# Designing a minibinder against the ferric uptake regulation protein

The target, ferric uptake regulation protein from Endozoicomonas montiporae: MSSHKLKEAGLKVTLPRVKVLEAMESLVGSHVSAEDVYKLLLENKTDIGLATIYRILNQFEEVGILTRHNFDGAVARFELKSSNHHDHMICTNSGEIIEFTDPIIEARQKEIAREKGYELLGHSLVLHVKRTGSPA

The starting binder, 92 residues long: MGKEIIFEDKEGNELYVALARDKDEGIYDLVFSFKKKGEEEYVVIGPDSFSDENPEEELKKVLEKHKKNPEIRKHFKEVYKALKKAIKEFSQ

Predicted starting complex, target first:
Amino acid sequence: MSSHKLKEAGLKVTLPRVKVLEAMESLVGSHVSAEDVYKLLLENKTDIGLATIYRILNQFEEVGILTRHNFDGAVARFELKSSNHHDHMICTNSGEIIEFTDPIIEARQKEIAREKGYELLGHSLVLHVKRTGSPA
Amino acid sequence: MGKEIIFEDKEGNELYVALARDKDEGIYDLVFSFKKKGEEEYVVIGPDSFSDENPEEELKKVLEKHKKNPEIRKHFKEVYKALKKAIKEFSQ
């Protein structure tokens, strides 16, 4: 239930917050901008101002409901945090975003931090790729 | 409830200004976004919020902060006039 999730995150339950959260839940697997959410809500005849949607998306990121990404541009993209902890590839040919997880890379990142006397608390990895025409 | 206004410069670039009142929070939300001619998406260049208790004074302070951005500065007088009008309409 959307209202339950908001309360658990410490957010006041408001209609705009419920509608934005429902929109994000309907877009699972997508990386969306504030404008994408605005267009979706307008299509569903929900009248929430873009400026308020932008604030709500950032609030959701701050409390851990969403993850924010800035892939190749200045346009922030959001996705539900509970989906997956994935790294990303950006295909330069198509602009396609491909999600992946590699246990060897994950383990090596932790090891690098530990070797230098640190505990790894998080990472962000974006690979820029192009199609080669055949698998390697 | 929201108000959205677009201003265009001589080169065809757009400043998209969105104002919304959130009565539950007692604030106005304001976002400036920019789209260069030929591009498909607006990029946020200035988010802000301000109290709705004395909104015209708060608006003036917020706009002076954002005047540093040349894309906002190009349209400053028009933006200020339009947002003052929108605040007045939201207060009725």

The site centres on a target helix bearing L50, A51, T52, Y54 and R55, preceded by a loop containing D47 and G49. Around it lie the target's Y38 and charged R17, E35 and R77. The binder lays four strands across this surface, with its D29 hydrogen-bonded to target T52 and salt-bridged to R55.

All structures and outcomes here are computed, and none has been tested by experiment. Each round modifies the reference, the best design so far, and its substitutions are kept only if they improve on it.

## Round 1: positions 1 and 33

M to G at position 1 and S to L at position 33 are predicted to improve binding greatly. Binder M1 only grazes target D47, whereas G1 hydrogen-bonds to it through the backbone. L33 gives the binder's third strand a nonpolar contact with target Y54 that serine lacks, and binder P47 now also reaches target R55. Either substitution could be responsible, and both enter the reference.

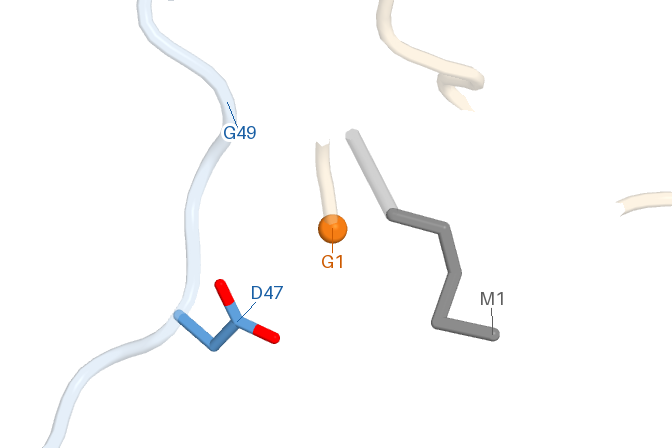
M to G at position 1 near target D47 and G49, with the old side chain gray, the new one orange and target residues blue. These views use one predicted model apiece and draw its polar contacts as dashes; only those that persist from model to model count as bonds in the text.

## Round 2: position 47

With P to M at position 47, computed binding is about the same. Methionine, on the fourth strand, keeps the contact with target Y54 but loses R55. Binder E41 and V43 gain contacts with target R77 and A74, respectively, which may compensate.

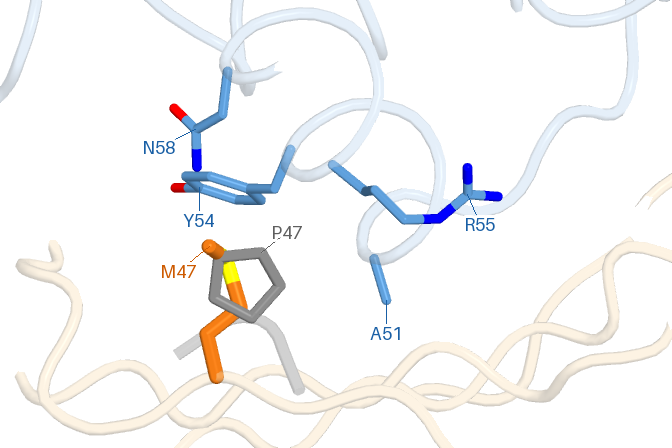
P to M at position 47, beside target Y54 and R55.

## Round 3: positions 18, 20, 22 and 47

A to Q at position 18, A to L at position 20, D to E at position 22 and P to G at position 47 are predicted to impair binding severely. No reliable bound arrangement emerges. The alanines, on the second strand, sit against target L50 and G49, so crowding is plausible, though lengthening D22 could also disturb its salt bridge to target R55.

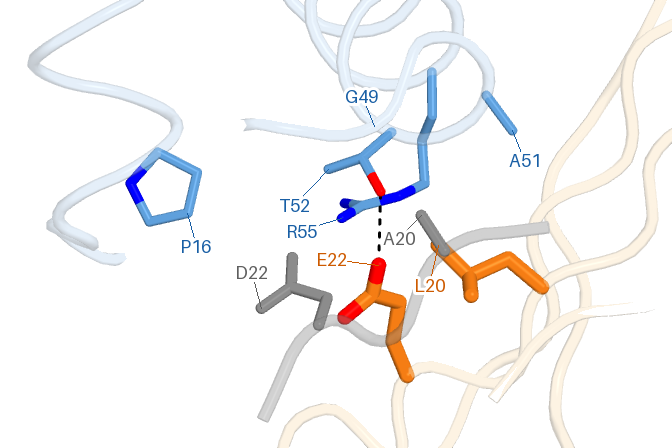
D to E at position 22 and A to L at position 20, with target G49, T52 and R55.

## Round 4: positions 29 and 42

After D to Q at position 29 and Y to W at position 42, computed binding goes down sharply, and the binder's placement becomes uncertain. Neutral glutamine cannot reproduce the salt bridge from binder D29 to target R55. That seems the likelier cause, since Y42 only brushes target E35 and V75, but the tryptophan may contribute.

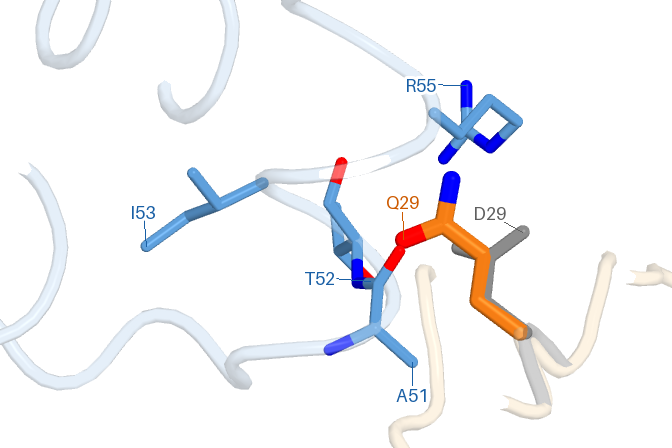
D to Q at position 29, overlaid on the reference pose near target A51, T52 and R55.

## Round 5: position 16

Y to K at position 16 is predicted to stabilize the complex. The tyrosine, on the second strand, hardly reaches target L50, while lysine forms a salt bridge with target E35. Trading a marginal contact for a complementary charge probably explains the gain, and K16 is carried forward.

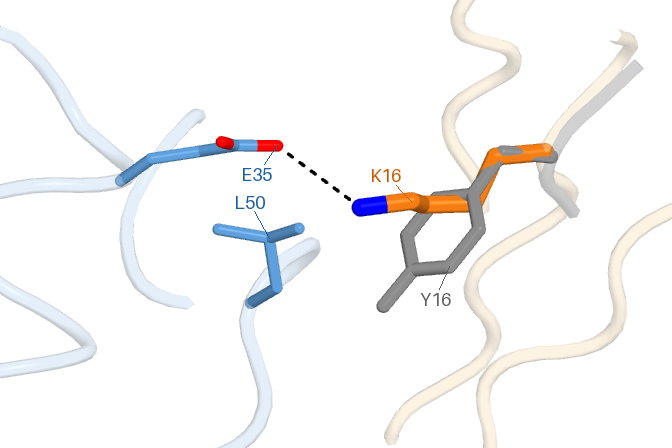
Y to K at position 16, with target E35 and L50.

## Round 6: positions 4, 24, 29 and 30

A variant with E to S at position 4, D to V at position 24, D to W at position 29 and L to W at position 30 is predicted to bind far worse. It cannot be placed with confidence. In the reference, E4 hydrogen-bonds to target Y38, D24 rests on target T14, and D29 and L30 lie by target A51. Tryptophans may be too bulky so near the helix, but no single cause is isolated.

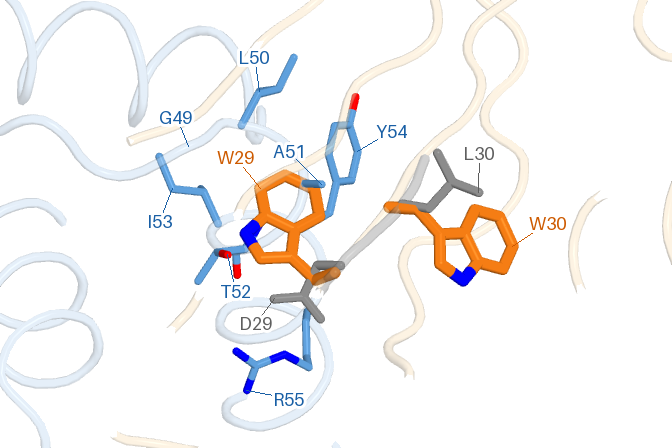
D to W at position 29 and L to W at position 30, laid onto the reference pose by target A51, T52 and R55.

## Round 7: positions 1 and 41

G to M at position 1 and E to K at position 41 are predicted to destabilize the complex strongly. The restored methionine keeps a backbone hydrogen bond to target D47. In the binder loop where E41 touches target V75, lysine brings a positive charge close to target R77. Repulsion is a reasonable explanation, although losing glycine may matter too.

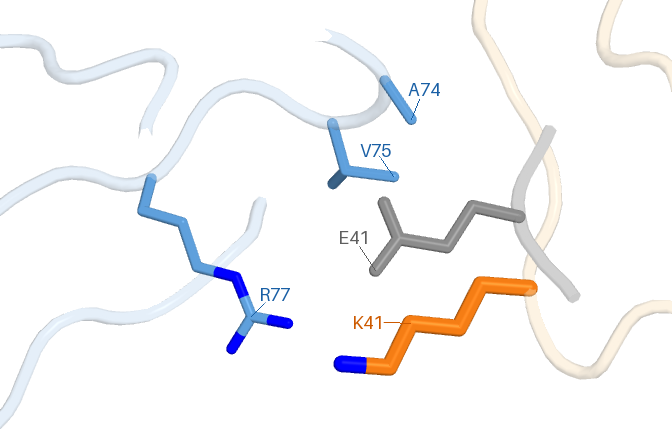
E to K at position 41, near target A74, V75 and R77.

## Round 8: positions 47 and 49

P to M at position 47 with S to T at position 49 leaves computed binding essentially unchanged. Methionine again holds target Y54 and gives up R55, while threonine, like serine, only skims R55. New contacts elsewhere with target L50 and A74 bring no net benefit.

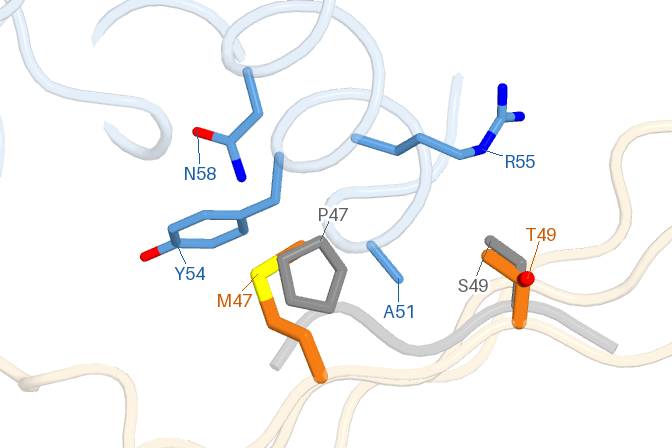
P to M at position 47 and S to T at position 49, beside target Y54, R55 and N58.

## Round 9: positions 20, 29, 42 and 44

Combining A to H at position 20, D to Y at position 29, Y to H at position 42 and V to L at position 44 sends computed binding steeply down. There is no trustworthy structure to inspect. Rings replace small side chains facing target G49 and A51, and position 29 loses its charge beside target R55, so both crowding and lost attraction are possible.

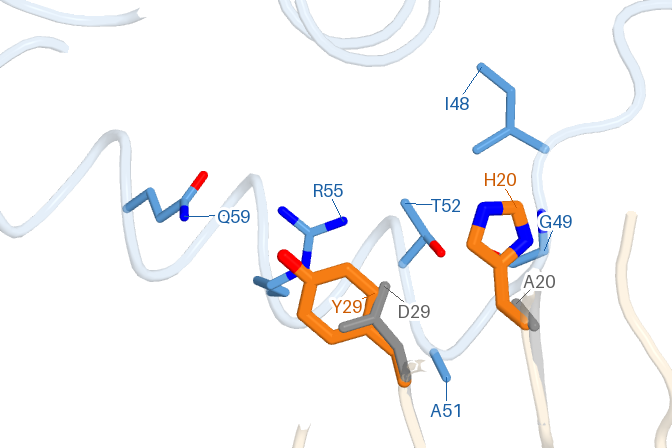
D to Y at position 29 and A to H at position 20, superimposed on the reference pose with target G49, A51 and R55.

## Round 10: positions 42 and 49

Y to Q at position 42 and S to E at position 49 make little difference to predicted binding. Glancing contacts become a hydrogen bond from Q42 to target E35 and a salt bridge from E49 to target R55. Such polar pairs may only repay the cost of shedding water.

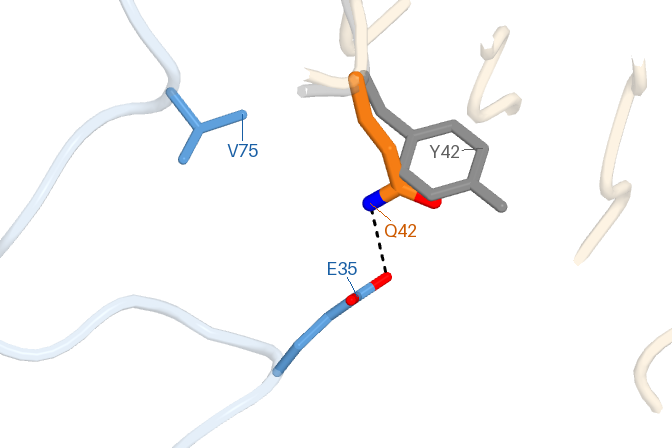
Y to Q at position 42, with target E35 and V75.

## Round 11: position 47

With P to E at position 47, computed binding holds level. Glutamate exchanges proline's packing against target Y54 and R55 for a hydrogen bond to N58. This position appears to accept quite different chemistries.

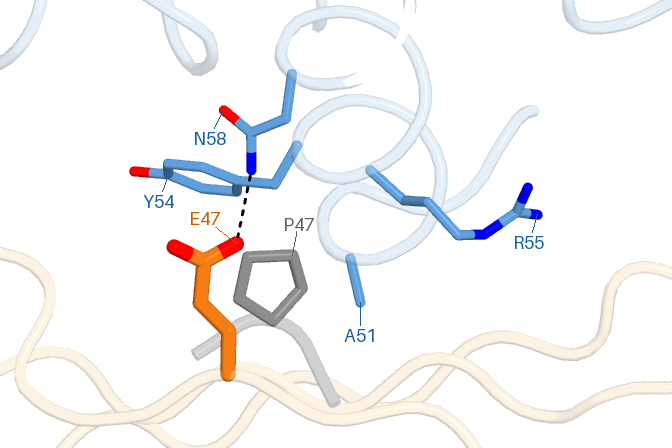
P to E at position 47, near target Y54, R55 and N58.

## Round 12: position 42

Y to F at position 42 is predicted to impair binding. Both rings make only faint contact around target E35 and V75. Elsewhere, binder L33 loses target Y54 and binder P47 loses target R55, suggesting a shift in seating. The local contacts do not explain why removing a hydroxyl does this.

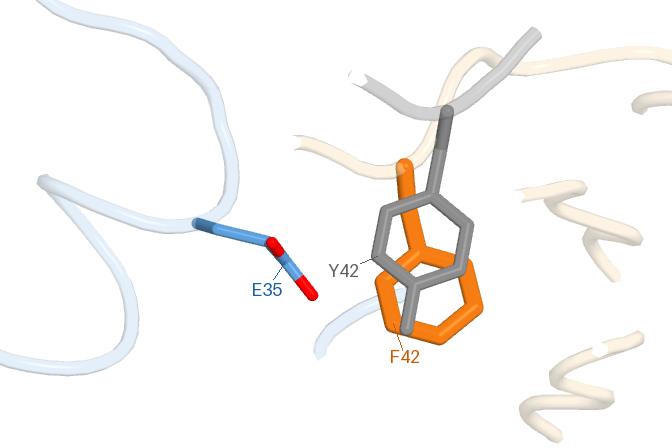
Y to F at position 42, beside target E35.

## Round 13: position 25

On changing E to D at position 25, computed binding goes down. The shorter loop side chain keeps its salt bridge with target R17 and adds one with R55, while binder P47 loses its contact with that arginine. The contacts give no clear cause, but an extra salt bridge evidently need not help.

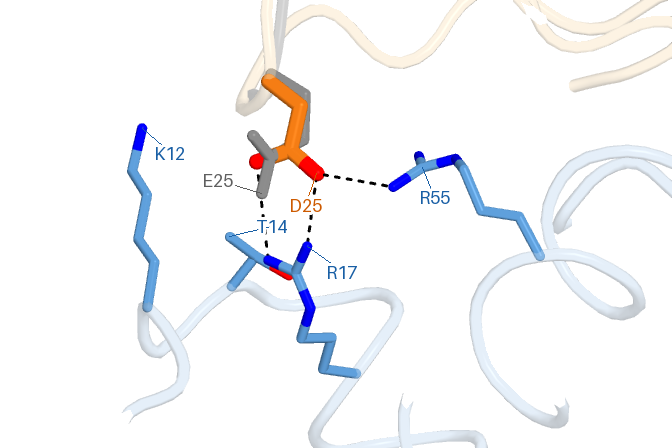
E to D at position 25, with target R17 and R55.

## Round 14: positions 2, 4, 18 and 33

G to R at position 2, E to R at position 4, A to V at position 18 and L to F at position 33 are predicted to destabilize the complex greatly. The binder finds no dependable placement. Every side chain grows, including those against target Y38, L50 and Y54, so the strands may no longer fit closely.

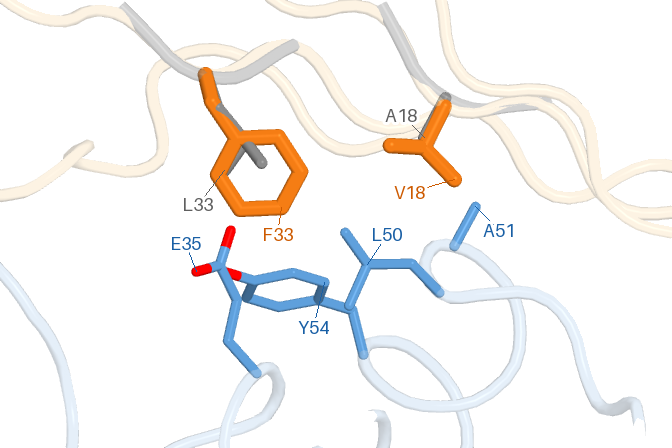
L to F at position 33 and A to V at position 18, overlaid on the reference pose near target L50 and Y54.

## Round 15: positions 4 and 16

With E to I at position 4 and K to L at position 16, the design is predicted to bind worse. Isoleucine lies against target Y38 and L50 but cannot make glutamate's hydrogen bond to Y38. Leucine loses the salt bridge to target E35 and finds no lasting partner. This patch seems to favor polar partners.

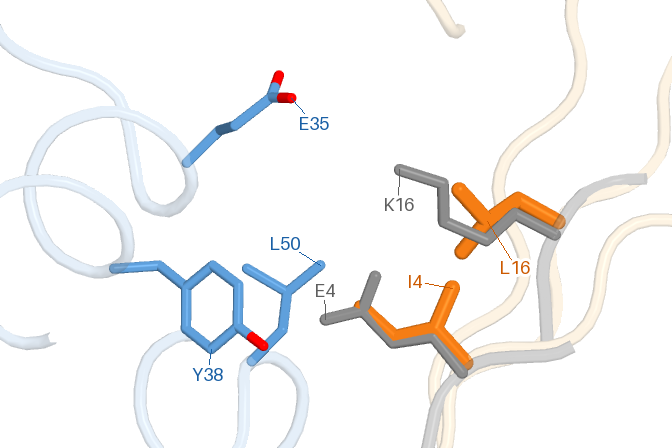
E to I at position 4 and K to L at position 16, with target E35, Y38 and L50.

## Round 16: positions 5, 44, 47 and 90

After I to T at position 5, V to P at position 44, P to M at position 47 and F to L at position 90, computed binding goes up. All four join the reference. Positions 44 and 47 touch target Y54 before and after, binder V43 gains target A74, and positions 5 and 90 have no persistent target contact. M47 is neutral in earlier rounds, which points to the other substitutions or their combination, but the contacts cannot settle which.

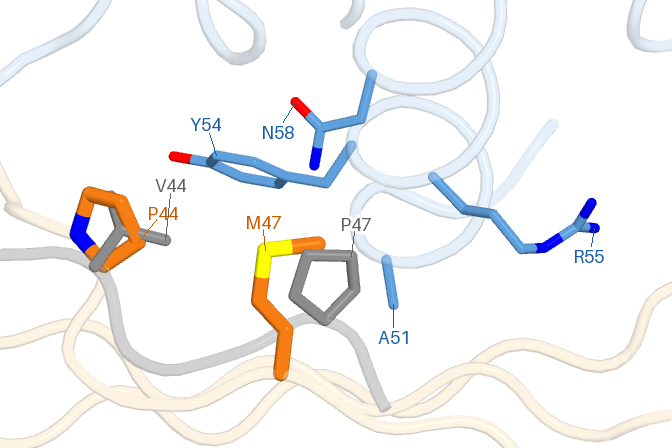
P to M at position 47 and V to P at position 44, around target Y54 and R55.

## Round 17: positions 1 and 20

G to E at position 1 and A to F at position 20 are predicted to impair binding heavily, leaving the bound geometry unresolved. Glutamate would put a like charge by target D47, and phenylalanine would need room where alanine meets target G49. Either could be to blame.

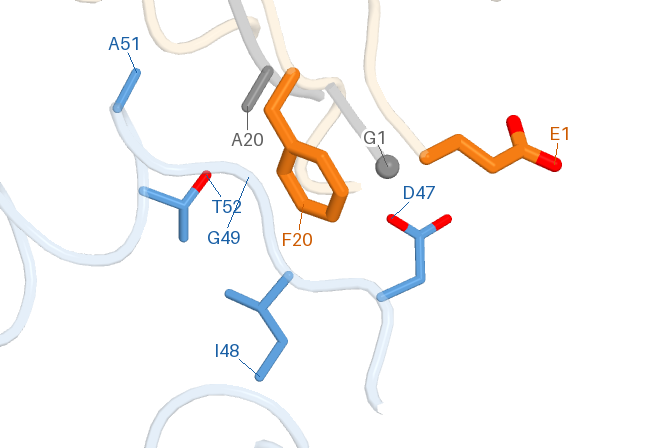
A to F at position 20 and G to E at position 1, near target D47 and G49.

## Round 18: position 22

D to Y at position 22 drives computed binding far down. Tyrosine hydrogen-bonds to target T14 and leans on P16 and R55, but the salt bridge to R55 disappears. Binder D24 also loses its hold on target K12 and T14. The new contacts apparently cannot offset these losses.

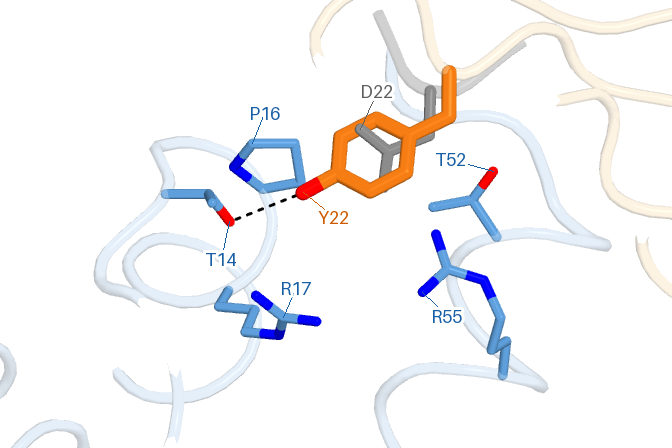
D to Y at position 22, with target T14, P16 and R55.

## Round 19: position 40

E to K at position 40 has no appreciable effect on predicted binding. Neither loop residue engages the target steadily, which probably makes reversing the charge harmless here.

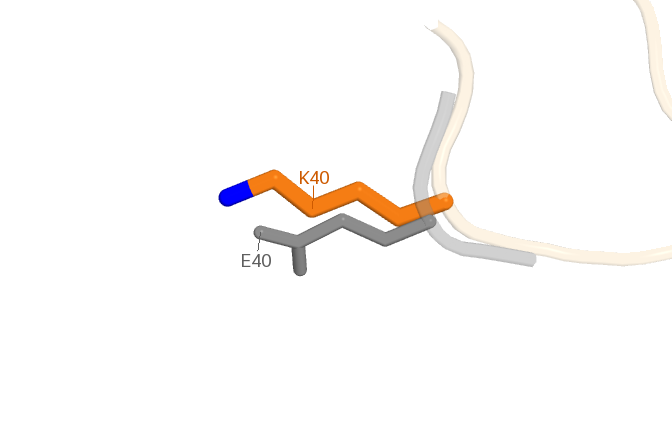
E to K at position 40, with no target residue close enough to draw.

## What the target wants from a binder

The best design comes from round 16 and is predicted to bind far better than the start. It carries G1, T5, K16, L33, P44, M47 and L90, and its interface is modelled with confidence.

Final sequence: GGKETIFEDKEGNELKVALARDKDEGIYDLVFLFKKKGEEEYVPIGMDSFSDENPEEELKKVLEKHKKNPEIRKHFKEVYKALKKAIKELSQ

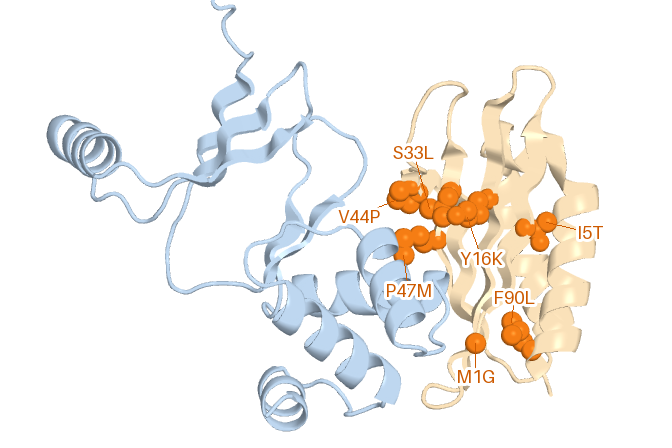
The final complex, with the target pale blue, the binder pale orange and side chains that differ from the start as orange spheres.

The predictions favor short acidic side chains at binder positions 22 and 29, both paired with target R55. The evidence for D22 is direct, whereas D29 is only ever replaced alongside other residues. Around this centre they favor complementary polar partners: binder K16 for target E35, E25 for target R17, E41 for target R77 and E4 for target Y38.

For shape, they favor glycine at position 1 by target D47, alanines at 18 and 20 against target L50 and G49, and moderately sized nonpolar residues at 31, 33 and 44 around target Y54. Binder positions 40, 47 and 49 tolerate some variety.

The predictions argue against bulk at positions 18, 20, 22 and 29, removal of the acids facing target R55, and positive charge near target R77, although much of this is inferred from combined substitutions. Even conservative changes, such as aspartate at 25 or phenylalanine at 42, can lower computed binding.